A nanobody against a gammaproteobacterial glutaredoxin

A glutamine sits on a strand at the heart of this site on a glutaredoxin from Gammaproteobacteria, with helices and loops around it. None of the nanobodies that follow has been made or assayed, so every structure and binding effect is a prediction.

Target: MSDKVKITMYASEYCSYCMAARMLLKKKGVDYDEVLVTDDPALREEMERRSNRTSVPQIFIADQAIGGFDELYELEESGELDRILNQQQDITSN

Starting nanobody: QVQLQESGGGLVQAGGSLRLSCAASGNTDGILLTGWYRQAPGKEREFVASIFSSGGTIYADSVKGRFTISRDNAKNTVYLQMNSLKPEDTAVYYCAVLTADTGGGGGIYQYWGQGTQVTVSS

Co-folded model of the target and the binder:
Amino acid sequence: MSDKVKITMYASEYCSYCMAARMLLKKKGVDYDEVLVTDDPALREEMERRSNRTSVPQIFIADQAIGGFDELYELEESGELDRILNQQQDITSN
Amino acid sequence: QVQLQESGGGLVQAGGSLRLSCAASGNTDGILLTGWYRQAPGKEREFVASIFSSGGTIYADSVKGRFTISRDNAKNTVYLQMNSLKPEDTAVYYCAVLTADTGGGGGIYQYWGQGTQVTVSS
Repeated sequence: MSDKVKITMYASEYCSYCMAARMLLKKKGVDYDEVLVTDDPALREEMERRSNRTSVPQIFIADQAIGGFDELYELEESGELDRILNQQQDITSN
Repeated sequence: QVQLQESGGGLVQAGGSLRLSCAASGNTDGILLTGWYRQAPGKEREFVASIFSSGGTIYADSVKGRFTISRDNAKNTVYLQMNSLKPEDTAVYYCAVLTADTGGGGGIYQYWGQGTQVTVSS
């Protein structure tokens, strides 16, 4: 298989919405890369450029912005997050 | 495979309006999300707005209240209505989709259009 979808979350260490997003992704078994912007102006600037938003968390699937925790939770409620998770974790398809 | 064709760009005076279209063709049944991104000269590409297959929408802070994303499923087309345009909205606008493989093999894929130029003059 060609492309595995990369999930990236820009977050800070002590943000309550970031904690909620981490818990949801871990509960669902989603592999993701966390980019901590705490005390890192360059990474915060990167997040703000990519998302065109200033708050944490900001979540991307590949290069596409998903939004923050509220939007991630909407994906969970609609069943779309499970759909993404099943495809991301199909290790034997390759 | 999904192909995307943007249209509707052009030159407009500040305060004016444009509507961009992103027409999708090919294997469109698995589209989960369609988004608009823009890249101004000398800058990195940035998020503008997106619409989930469920109908939920996300807007960048800089465009909220001025831009509206919508979808016409019969035409497999997503629109970006841009009102109250400012010179800082000048950029090449790209649409992108995130798709799931509906043929049973699995996978999430990303596809991009070639872009359409929007120029806002004062």

Numbering is sequential along each chain, with no antibody scheme. The glutamine is target Gln64, and at the outset the binder meets it with framework Tyr37 and with Val97, Leu98 and Gln110 of CDR3. CDR2 lies against target Ile66, Glu71, Leu75 and Glu80, while the framework also reaches target residues 49 to 53. Each variant is built on the best design so far, the parent, and compared with it.

Modeled first is p.Leu98Met, which appears to impair binding. In the parent, this CDR3 leucine rests against target Ile61 and Gln64; with methionine, the complex cannot be placed reliably. A branched, compact side chain may fill the spot better than a longer, more flexible one. The starting design remains the parent.

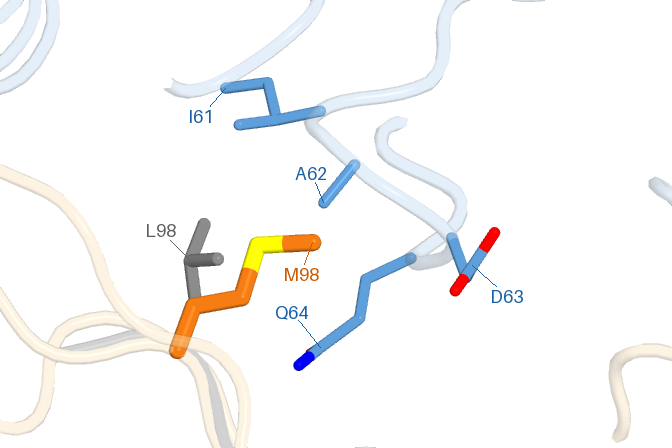
The p.Leu98Met swap overlaid on the parent's pose near target Ile61 and Gln64, with the old side chain gray, the new one orange and target residues blue. Throughout, dashed lines are the polar contacts of just the one model drawn; some don't hold up in repeat predictions, and the text doesn't count them.

The form carrying p.Gly56Leu, p.Asp101Glu and p.Gly107Arg is predicted to outperform the parent. Gly56 in CDR2 had no stable partner, whereas leucine lies against target Glu74 and Leu75, offering a greasy side chain to a partly nonpolar helix face. Glu101 only brushes target Gln87, as the aspartate did. Arg107 reaches target Asp90, a suitable neighbor for a positive charge, where glycine merely grazed Gln87. The credit cannot be divided, and all three swaps carry forward.

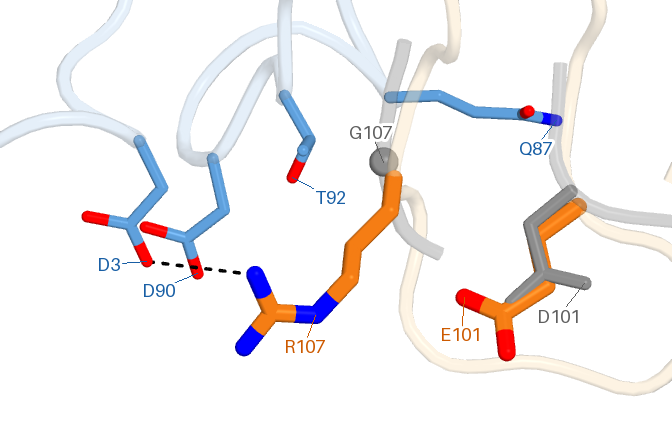
The p.Gly107Arg and p.Asp101Glu swaps with target Gln87, Asp90 and Thr92.

Set against that new parent, p.Ser53Ile with p.Leu56Gly and p.Ile58Asn is computed to bind far more poorly. Binder Ser53 hydrogen-bonds to target Glu80 and Arg83, which an isoleucine side chain cannot do. The other swaps remove Leu56 from the helix and put a polar amide where Ile58 met target Ile66 and Glu71. No dependable pose emerges, and any of the three could be responsible.

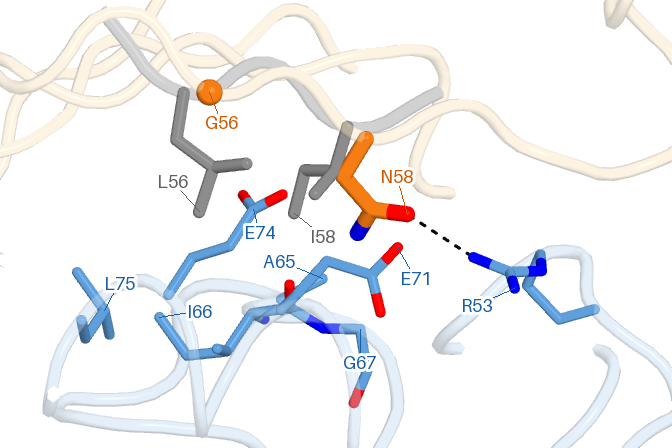
The p.Ile58Asn and p.Leu56Gly swaps with target Ile66, Glu71, Glu74 and Leu75.

Modeling p.Tyr109Asn with p.Tyr111His leaves binding apparently unaffected. The two binder tyrosines only skim Thr92 and Asn94 in the target's tail, and their replacements find no lasting partner. Such glancing contacts seem to be worth little, and the parent stays.

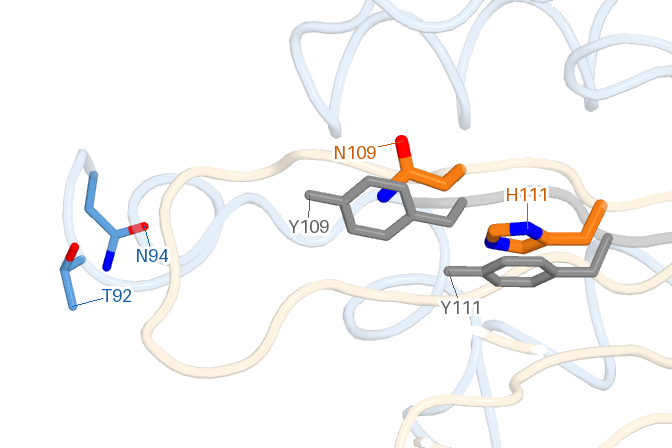
The p.Tyr109Asn and p.Tyr111His swaps with target Thr92 and Asn94.

The p.Val97Ala form is predicted to perform on a par with the parent. This CDR3 residue hydrogen-bonds to target Gln64 through its backbone, which alanine does just as well as valine. Elsewhere, binder Asp61 loses a bond to the backbone of target Thr54, at no evident cost. The swap is not adopted here.

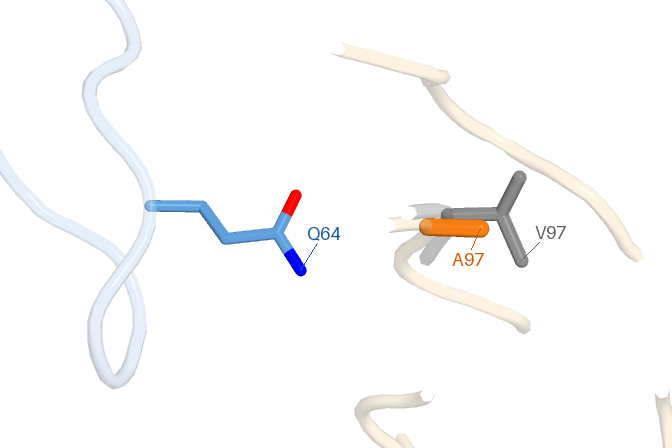
The p.Val97Ala swap beside target Gln64.

When p.Gly106Ser is compared with the parent, its computed binding is inferior. This CDR3 glycine lightly touches target Gln87 and Gln88, and the serine version has no trustworthy pose. So little contact hardly explains the loss, though the loop may need a backbone shape that glycine adopts most easily.

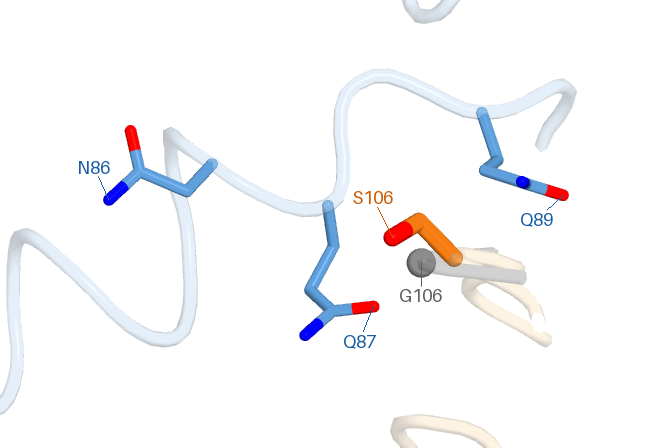
The p.Gly106Ser swap with target Asn86, Gln87 and Gln89.

With p.Ala100Gly, the model points to enhanced binding. Alanine sat against target Gln87 and glycine scarcely reaches it, but neighboring binder Glu101 gains a backbone hydrogen bond to that glutamine. Removing the methyl group may let CDR3 settle differently. Although binder Gln110 gives up bonds to target Asp63 and Gln64, this variant becomes the parent.

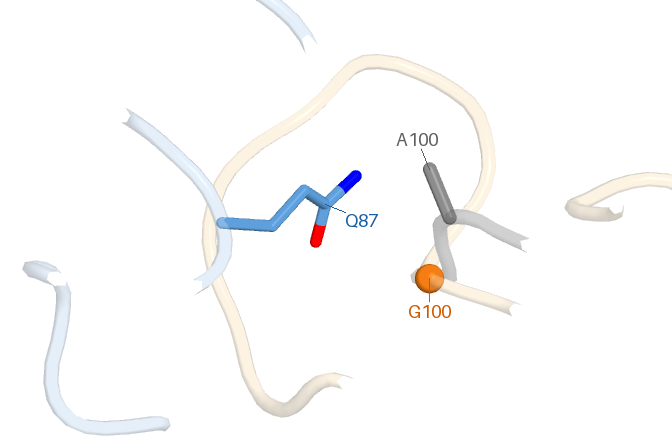
The p.Ala100Gly swap beside target Gln87.

The combination of p.Leu56Ile, p.Ile58Glu and p.Arg107Tyr fares far worse than the parent in the prediction. Leu56 had lain on target Glu74 and Leu75, and Ile58 on Ile66, Gly67 and Glu71, while Arg107 by now only grazed Gln87 and Thr92. The variant has no convincing pose. A carboxylate beside target Glu71 is a plausible culprit, but the altered branching at 56 and the lost charge at 107 cannot be excluded.

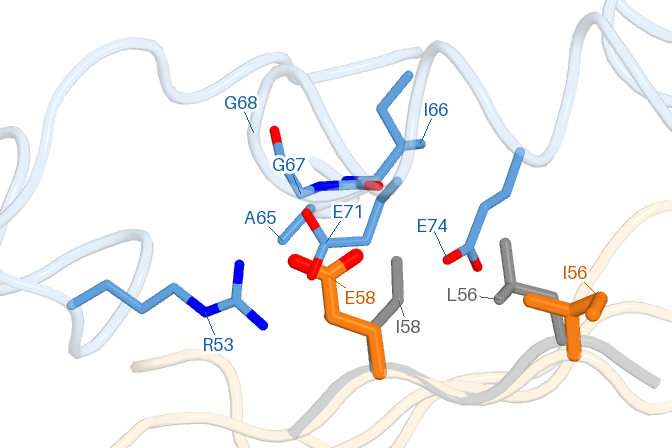
The p.Ile58Glu and p.Leu56Ile swaps overlaid on the parent's pose near target Ile66, Glu71 and Glu74.

Measured against the parent in the model, p.Ile58Pro with p.Val97Ala gives superior binding. Of isoleucine's partners, target Ile66, Gly67 and Glu71, proline keeps only Glu71. Ala97 makes the backbone bond to target Gln64 that valine had lost in this parent. Binder Glu46 now packs and hydrogen-bonds with target Asn52, and Gln110 bonds to the backbone of target Asp63, while binder Leu33 eases off Gln64. Proline may stiffen the end of CDR2 usefully, but it is never tried alone, and the previously neutral alanine could matter in this background. Both swaps are kept.

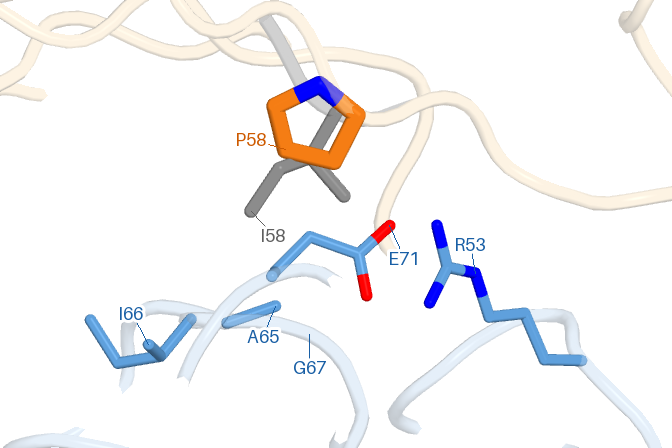
The p.Ile58Pro swap with target Ile66, Gly67 and Glu71.

The p.Leu56Tyr swap appears to impair predicted binding severely. Leucine now nestles among target Glu71, Glu74 and Leu75, and with tyrosine the model cannot dock the binder with confidence. The long, rigid ring is probably too much for this patch of helix.

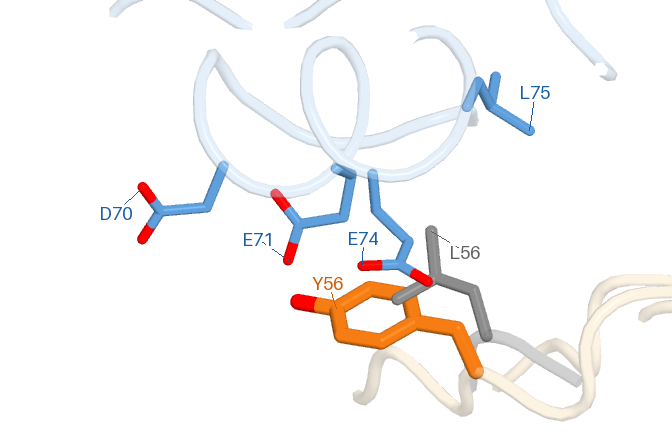
The p.Leu56Tyr swap with target Glu71, Glu74 and Leu75.

The p.Gln110Glu form is expected to perform far worse than the parent. Binder Gln110 packs against target Gln64 and hydrogen-bonds to it and to both the side chain and backbone of Asp63. Glutamate has almost the same shape, yet yields no reliable pose. The likely reason is that it lacks the amide's hydrogen-bond donor and brings a negative charge up to an aspartate.

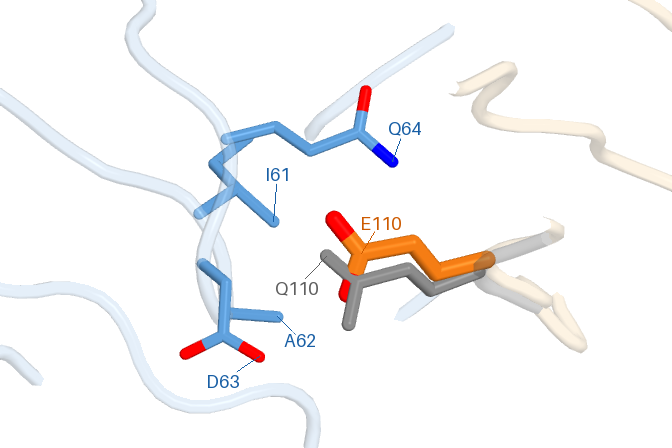
The p.Gln110Glu swap overlaid on the parent's pose near target Asp63 and Gln64.

Tried alone against the parent, p.Leu56Gly has greatly inferior computed binding. The packing on target Glu71, Glu74 and Leu75 has no side chain left to supply it, and the pose becomes uncertain. The starting design managed with glycine, but this parent evidently depends on leucine. Together with the tyrosine result, that suggests a preference for medium, nonpolar bulk.

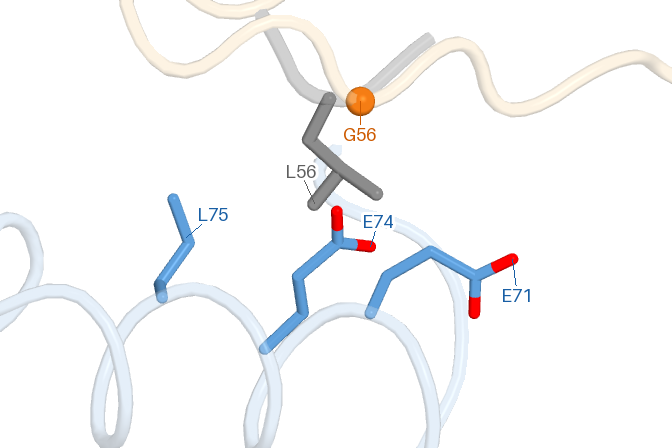
The p.Leu56Gly swap with target Glu71, Glu74 and Leu75.

What is modeled next is p.Tyr109Gln, and it appears to enhance binding. Neither residue holds a consistent contact with the target, so the interface does not explain the gain. An effect on the shape of CDR3 is conceivable, though asparagine here, paired with p.Tyr111His, changed little. The glutamine variant becomes the parent.

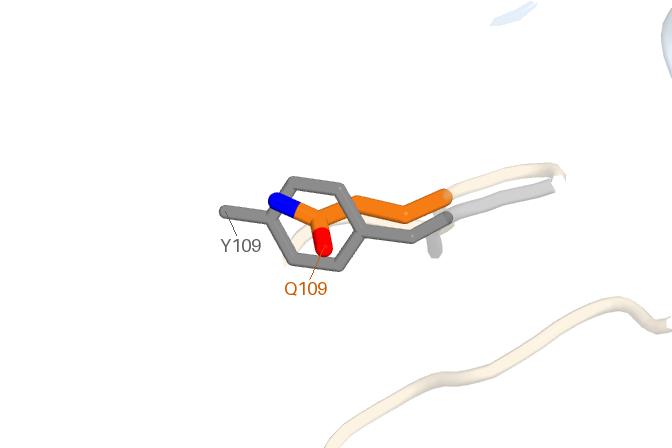
The p.Tyr109Gln swap, with no target residue near enough to draw.

The form with p.Leu33Ala and p.Gly104Ser falls far below the parent in predicted binding. Leu33 in CDR1 only brushes target Gln64, Ala65 and Ile66, and Gly104 in CDR3 only brushes Gln87, yet the variant has no well-defined pose. Lost support for the binder's loops or reduced flexibility could be at work, and the two swaps cannot be separated.

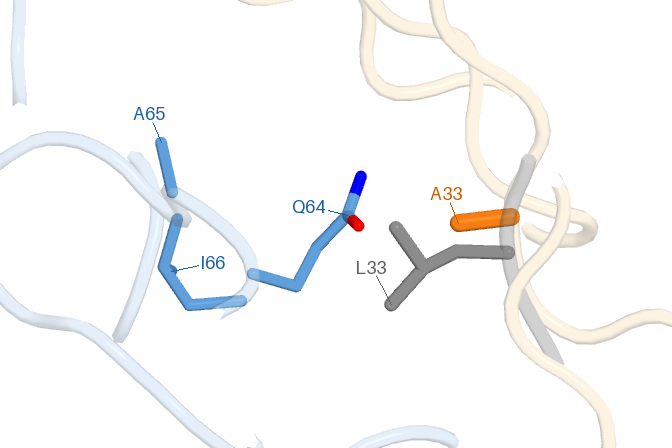
The p.Leu33Ala swap with target Gln64, Ala65 and Ile66.

Set against the parent, the reversion p.Gly100Ala is computed to be far inferior. Glycine just grazes target Gln87, and restoring the methyl leaves the binding mode unresolved. This agrees in direction with the earlier swap here. Since alanine was tolerated in earlier parents, the present loop arrangement may have less room for it.

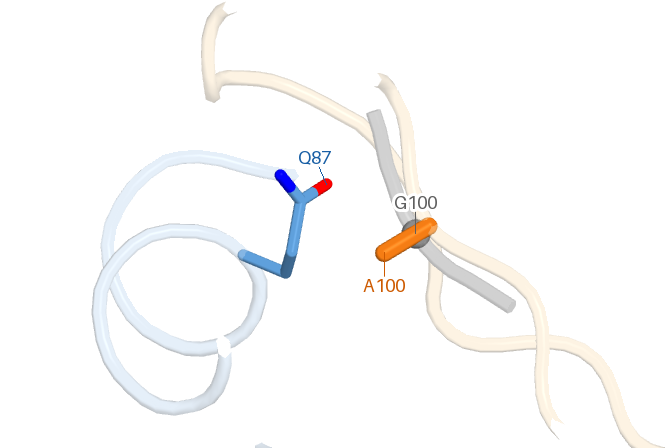
The p.Gly100Ala swap beside target Gln87.

Modeled together, p.Leu32Phe and p.Ile108Phe appear to weaken binding greatly. Leu32 in CDR1 skirts target Glu80, Arg83, Ile84 and Gln87, while Ile108 in CDR3 fits against Val5, Ile61 and Gln87. With two phenylalanines there is no credible pose. Crowding in the largely aliphatic spot at 108 is a reasonable guess, although either ring could be to blame.

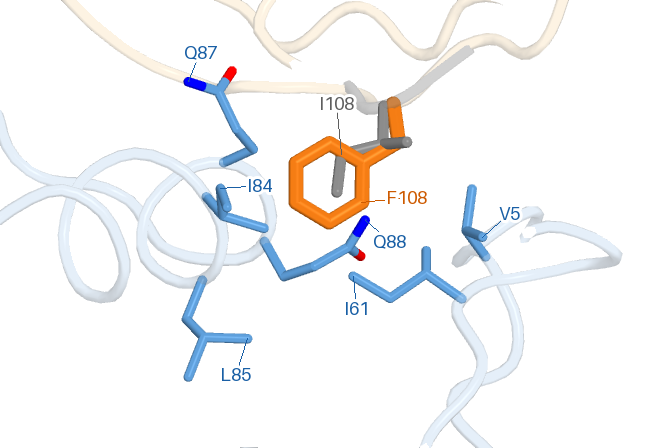
The p.Ile108Phe swap overlaid on the parent's pose near target Val5, Ile61 and Gln87.

The form bearing p.Tyr59Ile, p.Thr102Ile and p.Gly106Thr is predicted to do far worse than the parent. Binder Tyr59 and Gly106 make backbone hydrogen bonds to target Arg53 and Gln87, respectively, while Thr102 has no regular partner. The variant cannot be positioned with any assurance. Branched side chains at 59 and 106 might disturb those backbones, which would fit the serine result at 106, but no single swap is isolated.

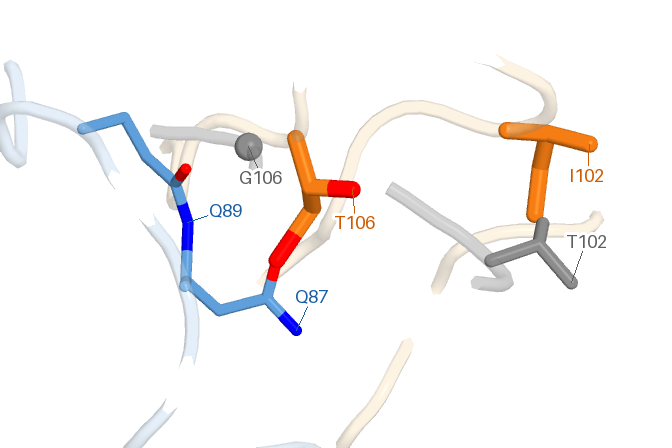
The p.Gly106Thr and p.Thr102Ile swaps with target Gln87 and Gln89.

The best design overall is the p.Tyr109Gln variant, which also inherits p.Gly56Leu, p.Ile58Pro, p.Val97Ala, p.Ala100Gly, p.Asp101Glu and p.Gly107Arg. It is predicted to bind far better than the start, with a confidently modeled interface.

Final nanobody: QVQLQESGGGLVQAGGSLRLSCAASGNTDGILLTGWYRQAPGKEREFVASIFSSGLTPYADSVKGRFTISRDNAKNTVYLQMNSLKPEDTAVYYCAALTGETGGGGRIQQYWGQGTQVTVSS

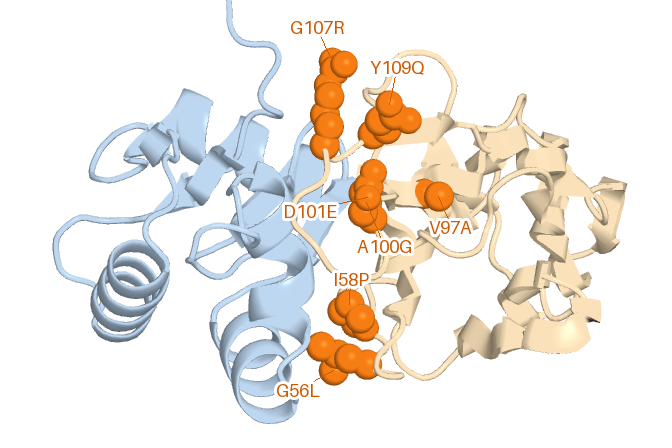
The final complex, with the target pale blue, the binder pale orange and side chains that differ from the start as orange spheres.

The predictions favor a binder that surrounds target Asp63 and Gln64 with Tyr37, the backbone of residue 97, a leucine at 98 and a neutral amide at 110. On the helical side they favor leucine at 56 against target Glu71, Glu74 and Leu75, with proline at 58 in the company of Ala97. Binder Phe52 and Ile108 supply nonpolar packing and Ser53 bonds to target Glu80 and Arg83, though none is varied alone. The same caution applies to the framework, where Glu44 pairs with target Arg49, and Glu46, Phe47, Asp61 and Ser62 gather around target Asn52. Near target Gln87, the models prefer glycine at binder positions 100 and 106, with hydrogen bonds made through the backbone. They disfavor side chains at those glycines, methionine at 98, an acid at 110, and either glycine or tyrosine at 56.